The starting design is a 63-residue helical minibinder that lies against the DUF1801 domain-containing protein of Robertkochia marina. All structures and outcomes here are computed predictions, untested by experiment.

Target sequence: MNPAEQYILQQKEPWRDFLLQLKVLVEKQVPEADLLFKYGIPFYYLKGRPFCYLLANKKYVDLGIVRGNRLTNNLDNLEKGKRQTVRSLRYKDPDDFDLEVLQTVLDEAAGLY

Starting binder: MNEFEEFKYRAASAMVFHFVLENGTSKKAVKKIRKAFLKKTGMTEKKFKKYYKKAKKAVKELQ

Here is the predicted structure of the unmutated complex.
Amino acid sequence: MNPAEQYILQQKEPWRDFLLQLKVLVEKQVPEADLLFKYGIPFYYLKGRPFCYLLANKKYVDLGIVRGNRLTNNLDNLEKGKRQTVRSLRYKDPDDFDLEVLQTVLDEAAGLY
Amino acid sequence: MNEFEEFKYRAASAMVFHFVLENGTSKKAVKKIRKAFLKKTGMTEKKFKKYYKKAKKAVKELQ
């Protein structure tokens, strides 16, 4: 049984389909990342270290970047909140998706490993 | 444990993890997530404390 896939498939639409698309895109952009299930959510590890995660609630989907505080590009697209290190691409609507932003954020983040 | 109960526990764990990550561990934050957890999950204070302890450790390890 794959609990990370099960997590995604159990989300309500529009988040279920959106998360499936994000999963494909993350794995295409960072093929070396390993998908695990940690802390109750799909969690990607890169070179044995926490890299990024997928999280849904009723208000949004989060692509959390663990070393997000080290990013220098696309800062206007990154949600910080009260967090010290994690930054998120936070999608309150699937239509807010921007492929170039996703790709450049993931590339810069992966370069930190 | 059946599939429904396992999903319920995973969702509860993720809820607490996400809240601690977003809001930290101040007294006000803990009170808010405890109240929301008990209301939304129907679980016990004992279960909340278990998930909260795990969430604190998890967030610390990410930093």
């Amino acid at each position: 049984m794959n609990p990370a896939e099960q997590y995604i498939l159990q989300q309500k639409e529009p988040w279920r389909d959106f998360l499936l698309q994000l999963k494909v895109l993350v794995e295409k952009q960072v093929p070396e990342a390993d998908l695990l299930f940690k802390y109750g959510i799909p969690f990607y590890y890169l070179k044995g270290r926490p890299f990024c995660y997928l999280l849904a609630n009723k208000k949004y989907v989060d692509l959390g970047i663990v070393r997000g505080n080290r990013l220098t590009n696309n800062l206007d697209n990154l949600e910080k909140g009260k967090r010290q290190t994690v930054r998120s691409l936070r999608y309150k609507d699937p239509d807010d998706f921007d492929l170039e932003v996703l790709q450049t954020v993931l590339d810069e983040a992966a370069g930190l490993y | 444990m059946n599939e429904f109960e396992e999903f319920k526990y995973r969702a509860a764990s993720a809820m607490v993890f996400h809240f601690v990550l977003e809001n930290g561990t101040s007294k006000k934050a803990v009170k808010k997530i405890r109240k929301a957890f008990l209301k939304k999950t129907g679980m016990t204070e004992k279960k909340f404390k278990k998930y909260y302890k795990k969430a604190k450790k998890a967030v610390k390890e990410l930093q």

Helix 1 of the binder makes most of the contacts, running from the target's Gln6 and Gln10, past its Tyr39–Gly40 loop, to a strand surface bearing Tyr53, Tyr60 and Arg90. The end of helix 3 lies against the target's Tyr39, Phe43, Pro50 and Val66. Each mutant is made from, and compared with, the current lead, which at first is this design. Edits always refer to the binder.

## Mutant 1: R10E+M15N

The binder's Arg10 touches the target's Pro3 and Phe37 and hydrogen-bonds to its Gln6, while Met15 has no lasting partner. When R10E+M15N is applied, binding should stay about the same, so the lead is unchanged.

Neither new residue holds the target, and the pose shifts. The binder's His18 and Leu21 gain hydrogen bonds to the target's Tyr39 backbone and Arg83, respectively, which may offset contacts lost here and elsewhere.

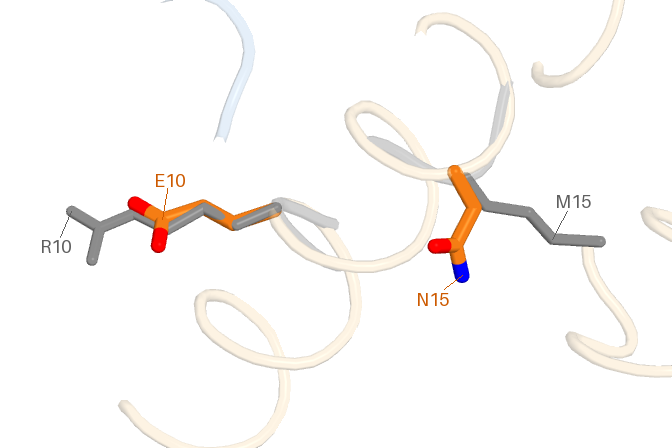
R10E+M15N with the old binder laid onto the new pose, old side chains gray and new ones orange; target residues, blue in close-ups, are too distant to appear. In every panel, a dashed line is a polar contact in that particular model; the text goes by what most predictions agree on, which may be fewer bonds.

## Mutant 2: R10I

This edit puts a branched hydrocarbon in place of the binder's Arg10, which reaches the target's Pro3, Gln6 and Phe37. The prediction for R10I: a worse binder.

The mutant cannot be placed reliably on the target. Isoleucine may be an awkward, greasy fit beside the target's polar Gln6.

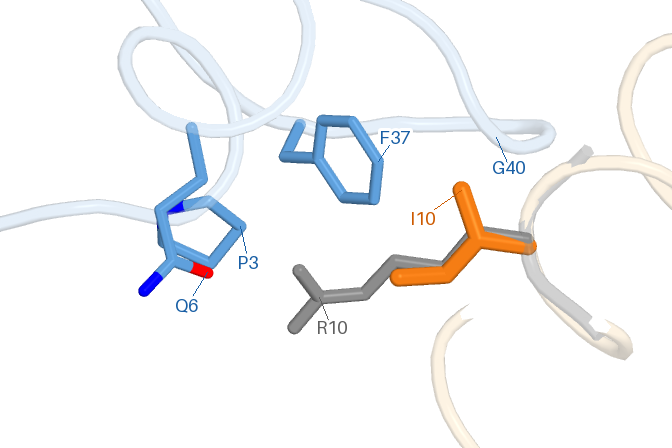
R10I beside the target's Pro3, Gln6, Phe37 and Gly40.

## Mutant 3: F4L

The binder's Phe4, early in helix 1, makes no consistent contact with the target. If F4L is introduced, the expected verdict for binding is no real change.

Leucine stays clear of the target too, which probably explains the indifference. The lead keeps Phe4.

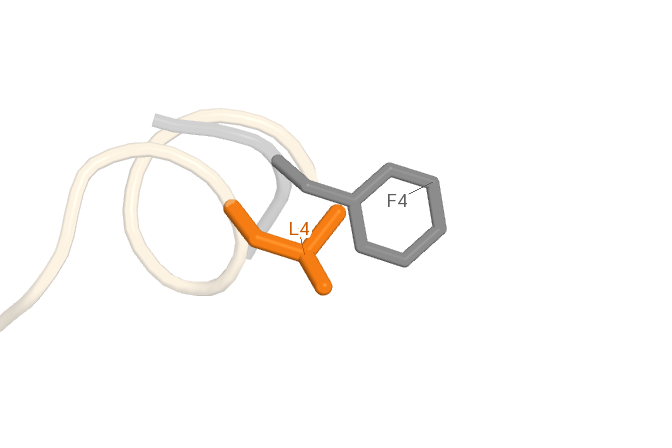
F4L, with no target residue near enough to draw.

## Mutant 4: E22W

The binder's Glu22 forms salt bridges with the target's Arg83 and Arg90, though it also sits near the like-charged Asp62. The binder is changed by E22W, and a large impairment is predicted.

No dependable pose emerges. Tryptophan removes the charge that pairs with the arginines and brings a bulky ring into a polar site; either could be costly.

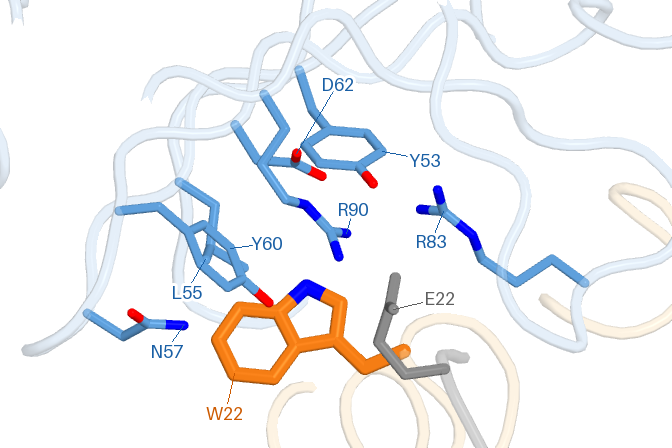
E22W among the target's Tyr53, Tyr60, Asp62, Arg83 and Arg90.

## Mutant 5: K40P

The binder's Lys40 sits in helix 2 without a regular target partner. When K40P is applied, binding is expected to weaken.

The placement becomes uncertain, and lost contacts cannot explain it. Proline lacks the backbone NH that a helix uses for hydrogen bonding, so it may disturb the binder's own fold.

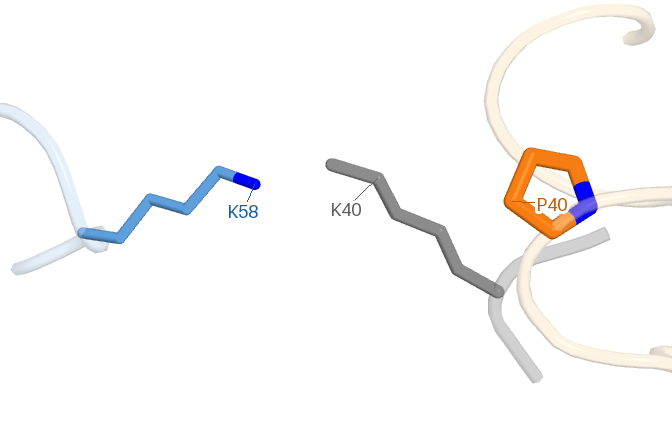
K40P laid onto the earlier pose, near the target's Lys58.

## Mutant 6: R10M+A14V

The binder's Arg10 contacts the target's Pro3, Gln6 and Phe37, and its Ala14 rests against the target's Gly40. The forecast for R10M+A14V: a poorer binder.

The pose is unresolved. Methionine makes position 10 nonpolar, and valine may crowd the close approach to the target's loop, but their effects cannot be separated.

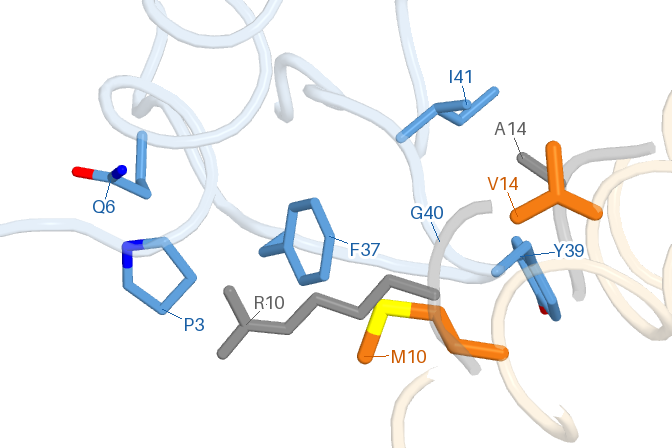
R10M+A14V near the target's Pro3, Gln6, Phe37, Tyr39 and Gly40.

## Mutant 7: R10S

Here a small polar residue replaces the binder's Arg10, the partner of the target's Pro3, Gln6 and Phe37. If R10S is introduced, the predicted verdict is essentially no change, and the lead stands.

Serine retains only the contact with the target's Phe37, so the arginine's hydrogen bond seems dispensable. Polar replacements have been tolerated here and hydrophobic ones have not, suggesting that polarity matters more than reach.

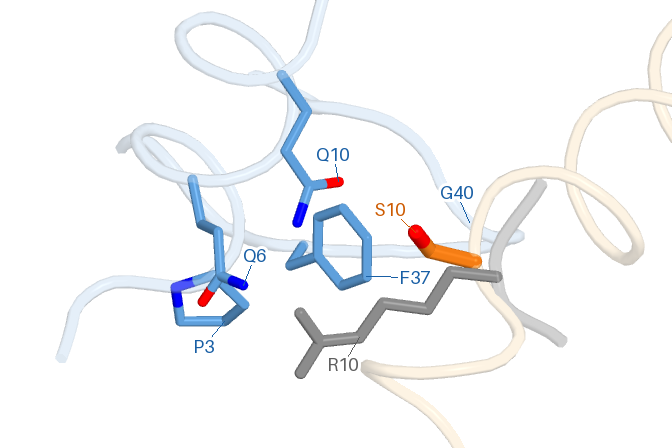
R10S with the target's Pro3, Gln6, Gln10, Phe37 and Gly40.

## Mutant 8: L62R

The binder's Leu62, at the end of helix 3, nestles against the target's Phe43, Pro50 and Val66. The binder is changed by L62R, and what follows in the prediction is severe impairment.

No convincing complex forms. Arginine would have to give up water to put its charge on this hydrophobic patch, a likely source of the penalty.

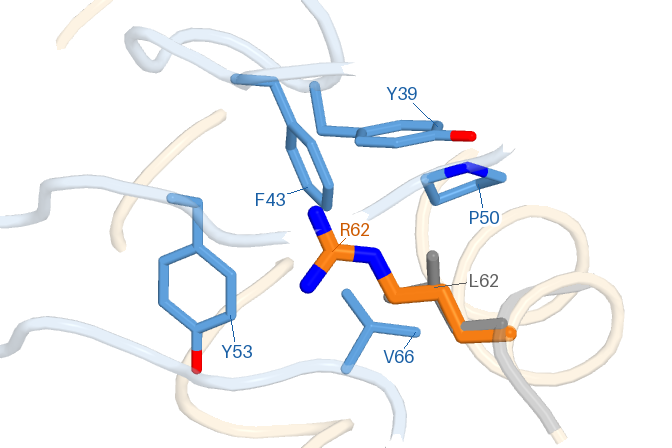
L62R laid onto the earlier pose, by the target's Phe43, Pro50 and Val66.

## Mutant 9: L62F

An aromatic ring now replaces the binder's Leu62 against the target's Phe43, Pro50 and Val66. When L62F is applied, predicted binding persists about unchanged.

Phenylalanine keeps the same partners, and the binder's Phe17 gains contact with the target's Phe43. The patch apparently accepts a larger nonpolar group without rewarding it, so the lead keeps leucine.

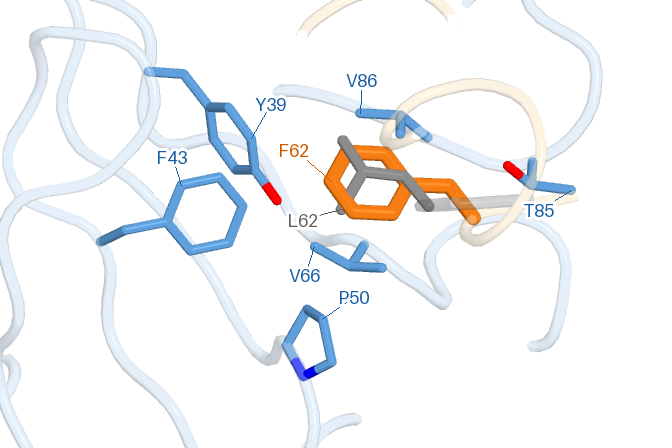
L62F against the target's Phe43, Pro50 and Val66.

## Mutant 10: F7W+L62Y

The binder's Phe7 leans on the target's Gln10, and its Leu62 covers the target's Phe43, Pro50 and Val66. The computed result for F7W+L62Y: a much worse binder.

Its position on the target is unclear. Since phenylalanine fits at 62, tyrosine's added hydroxyl is a suspect, but the larger tryptophan at 7 could equally be responsible.

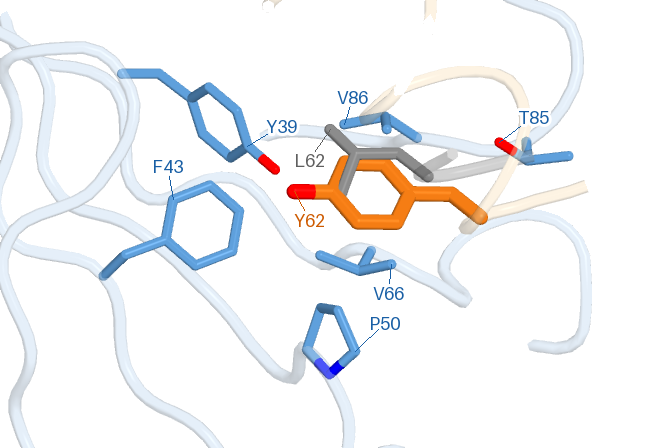
L62Y near the target's Tyr39, Phe43, Pro50 and Val66.

## Mutant 11: F17E

The binder's Phe17, midway along helix 1, lies against the target's Tyr39 and Ile41. If F17E is introduced, the modelled verdict is heavy impairment.

The binder no longer settles into a trustworthy pose. Glutamate removes a broad ring and puts charge among hydrophobic neighbours, and both changes probably hurt.

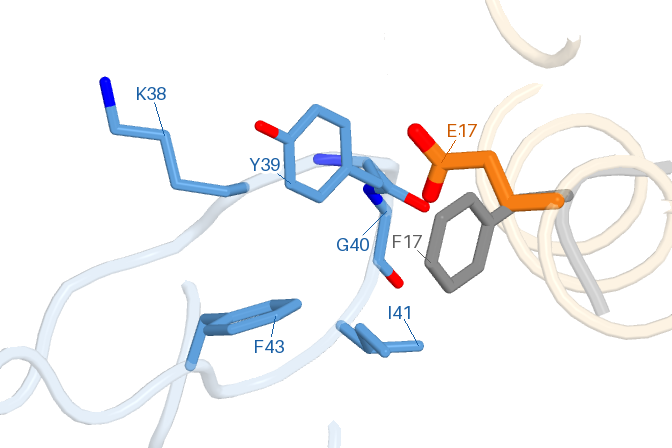
F17E laid onto the earlier pose, beside the target's Tyr39, Ile41 and Phe43.

## Mutant 12: F17L

This edit keeps a hydrophobic residue where the binder's Phe17 meets the target's Tyr39 and Ile41. The binder is changed by F17L, and a steep loss of binding is predicted.

Again the placement is unreliable. Hydrophobicity alone appears insufficient: the site seems to need the size and flat face of the aromatic ring.

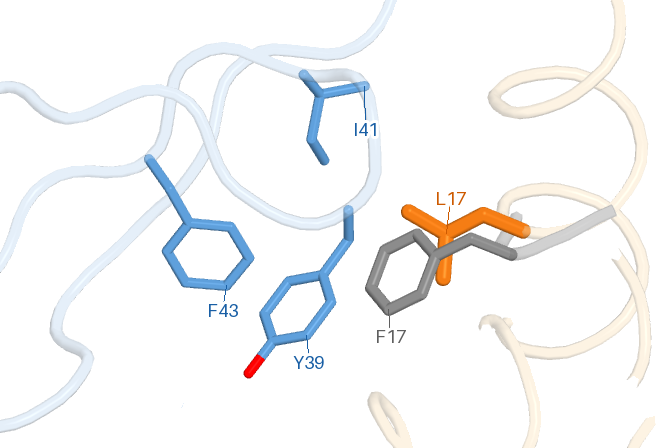
F17L beside the target's Tyr39, Ile41 and Phe43.

## Mutant 13: K47E+A55I

The binder's Lys47 and Ala55 are both in helix 3, and neither keeps up a contact with the target. When K47E+A55I is applied, binding should strengthen in the model, and this mutant becomes the current lead.

The binder's Ile55 now reaches the target's Tyr39, while Glu47 stays out of contact. The binder's Ala14 also gains a backbone-to-backbone hydrogen bond with that tyrosine, and its Phe17 meets the target's Phe43. Closer enclosure of the tyrosine is a plausible cause, though a contribution from the charge reversal cannot be excluded.

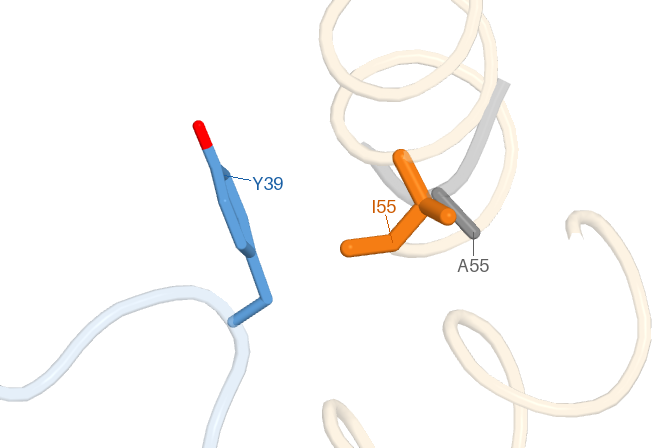
A55I next to the target's Tyr39.

## Mutant 14: R10F+E22Y

Aromatic rings replace the binder's Arg10, by the target's Pro3, Gln6 and Phe37, and its Glu22, paired with the target's Arg83 and Arg90. The prediction for R10F+E22Y: a far weaker binder.

No clear pose is found. The blame cannot be divided, but the result echoes both the hydrophobic residue of R10I and the lost charge of E22W.

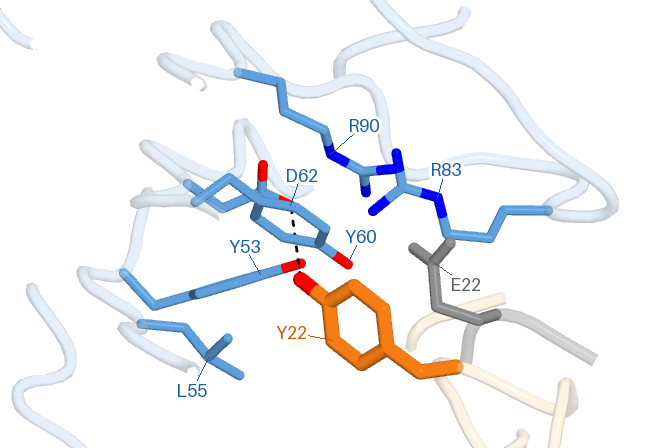
E22Y among the target's Tyr53, Tyr60, Asp62, Arg83 and Arg90.

## Mutant 15: L21A

The binder's Leu21 sits against the target's Tyr53 and, in the starting pose, also its Arg83 and Val86. If L21A is introduced, the expected verdict is major impairment.

The complex becomes poorly defined. Alanine suits a helix well, so the likelier problem is the gap left over the target's Tyr53 when the side chain shrinks to a methyl group.

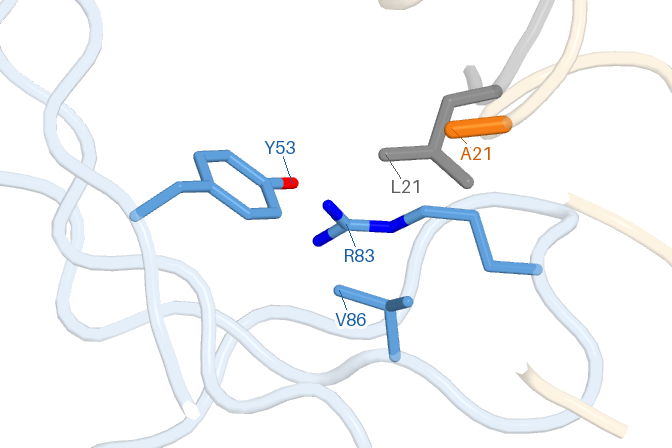
L21A facing the target's Tyr53, Arg83 and Val86.

## Mutant 16: F17K+H18W

In the current lead, Phe17 touches the target's Tyr39, Ile41, Phe43 and Tyr53. The binder's His18 contacts the target's Leu55 and hydrogen-bonds to its Tyr60. The binder is changed by F17K+H18W, and predicted binding falls sharply.

No stable placement is obtained. Losing the ring at 17 could suffice, as the earlier edits there suggest, so this says little about tryptophan at 18.

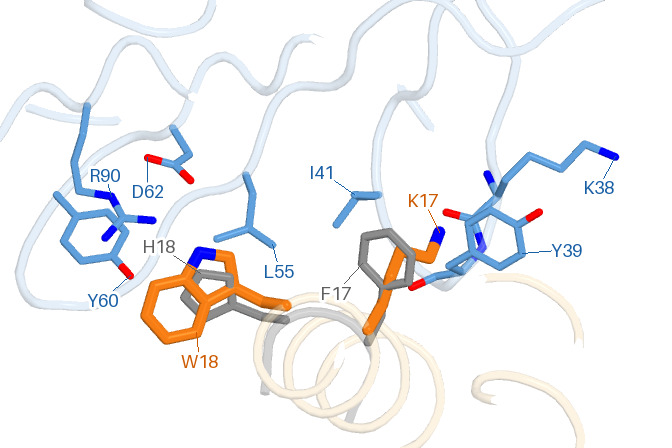
F17K+H18W laid onto the earlier pose, near the target's Tyr39, Ile41, Leu55 and Tyr60.

## Mutant 17: E22D

This edit shortens the binder's Glu22, which bridges the target's Arg83 and Arg90 close to its Asp62. When E22D is applied, binding is predicted to weaken.

Aspartate keeps the salt bridges and no longer sits so near the target's Asp62, but it loses the snug contact with Arg83. Charge seems to be only part of the requirement: glutamate's length, and perhaps its greater preference for helices, may also count.

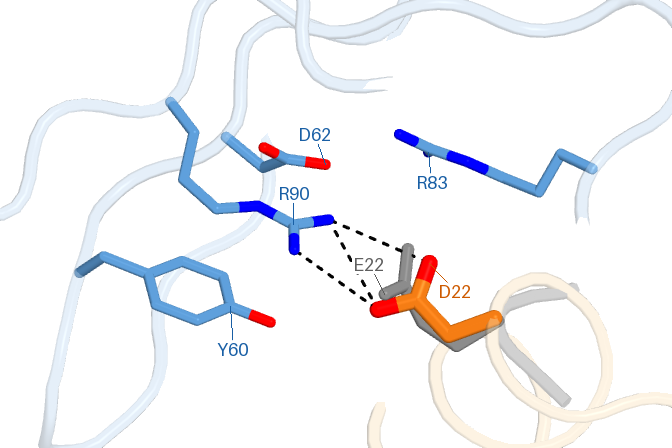
E22D with the target's Tyr60, Asp62, Arg83 and Arg90.

## Mutant 18: S13L

In the current lead, Ser13 hydrogen-bonds to the backbone of the target's Tyr39. The computed outcome for S13L: a better binder, which takes over as the lead.

Leucine gives up that bond and lies against the target's Tyr39 and Gly40. Covering more of this loop with nonpolar surface appears to be worth more than the serine's polar contact.

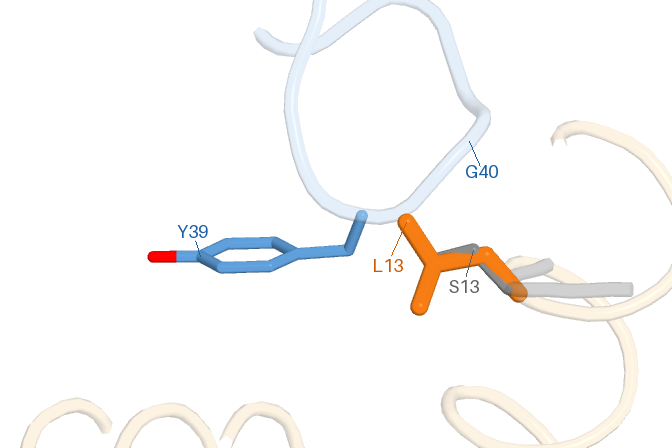
S13L against the target's Tyr39 and Gly40.

## Mutant 19: Y51V

The binder's Tyr51, in helix 3, has no persistent contact with the target. If Y51V is introduced, the predicted verdict is improvement, and the edit joins the lead.

Valine does not engage the target either, and the binder's Leu13 loses its contact with the target's Gly40. The contacts do not explain the gain, which may arise within the binder itself.

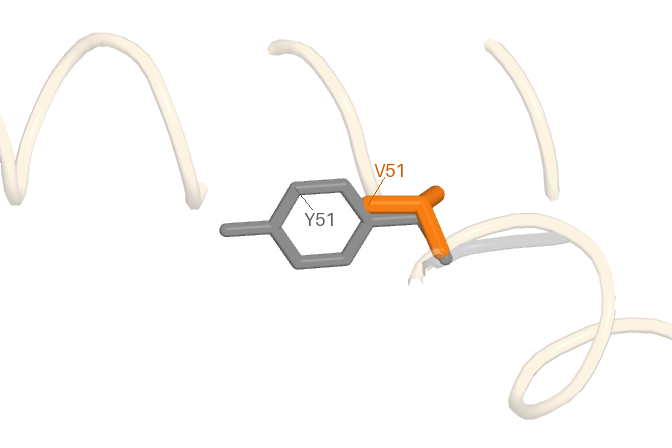
Y51V, with no target residue close enough to show.

## What the predictions favor

The best design carries S13L+K47E+Y51V+A55I. It is predicted to bind far better than the starting design, with a confidently modelled interface.

Final binder: MNEFEEFKYRAALAMVFHFVLENGTSKKAVKKIRKAFLKKTGMTEKEFKKVYKKIKKAVKELQ

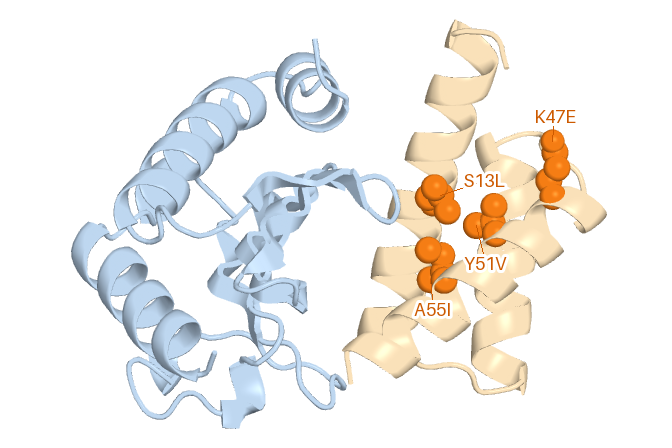
The final complex, with the target pale blue, the binder pale orange and the changed side chains as orange spheres.

The predictions favor surrounding the target's Tyr39 with nonpolar side chains. The binder's Leu13, Phe17, Ile55 and Ala58 do this, while its Ala14 hydrogen-bonds to the loop backbone. Position 17 appears to need its aromatic ring, and position 21 a substantial hydrophobic side chain over the target's Tyr53. Binder position 62 suits leucine or phenylalanine against the target's Phe43, Pro50 and Val66.

On the polar side, the target's Arg83 and Arg90 are best met by glutamate at binder position 22. The binder's His18 retains its hydrogen bond to the target's Tyr60, though it is never edited alone. Position 10 is more forgiving, provided it stays polar.

The changes to avoid are charge at binder positions 17 or 62, smaller side chains at 17 or 21, aromatic or shortened replacements at 22, hydrophobic residues at 10, and proline at 40 in helix 2.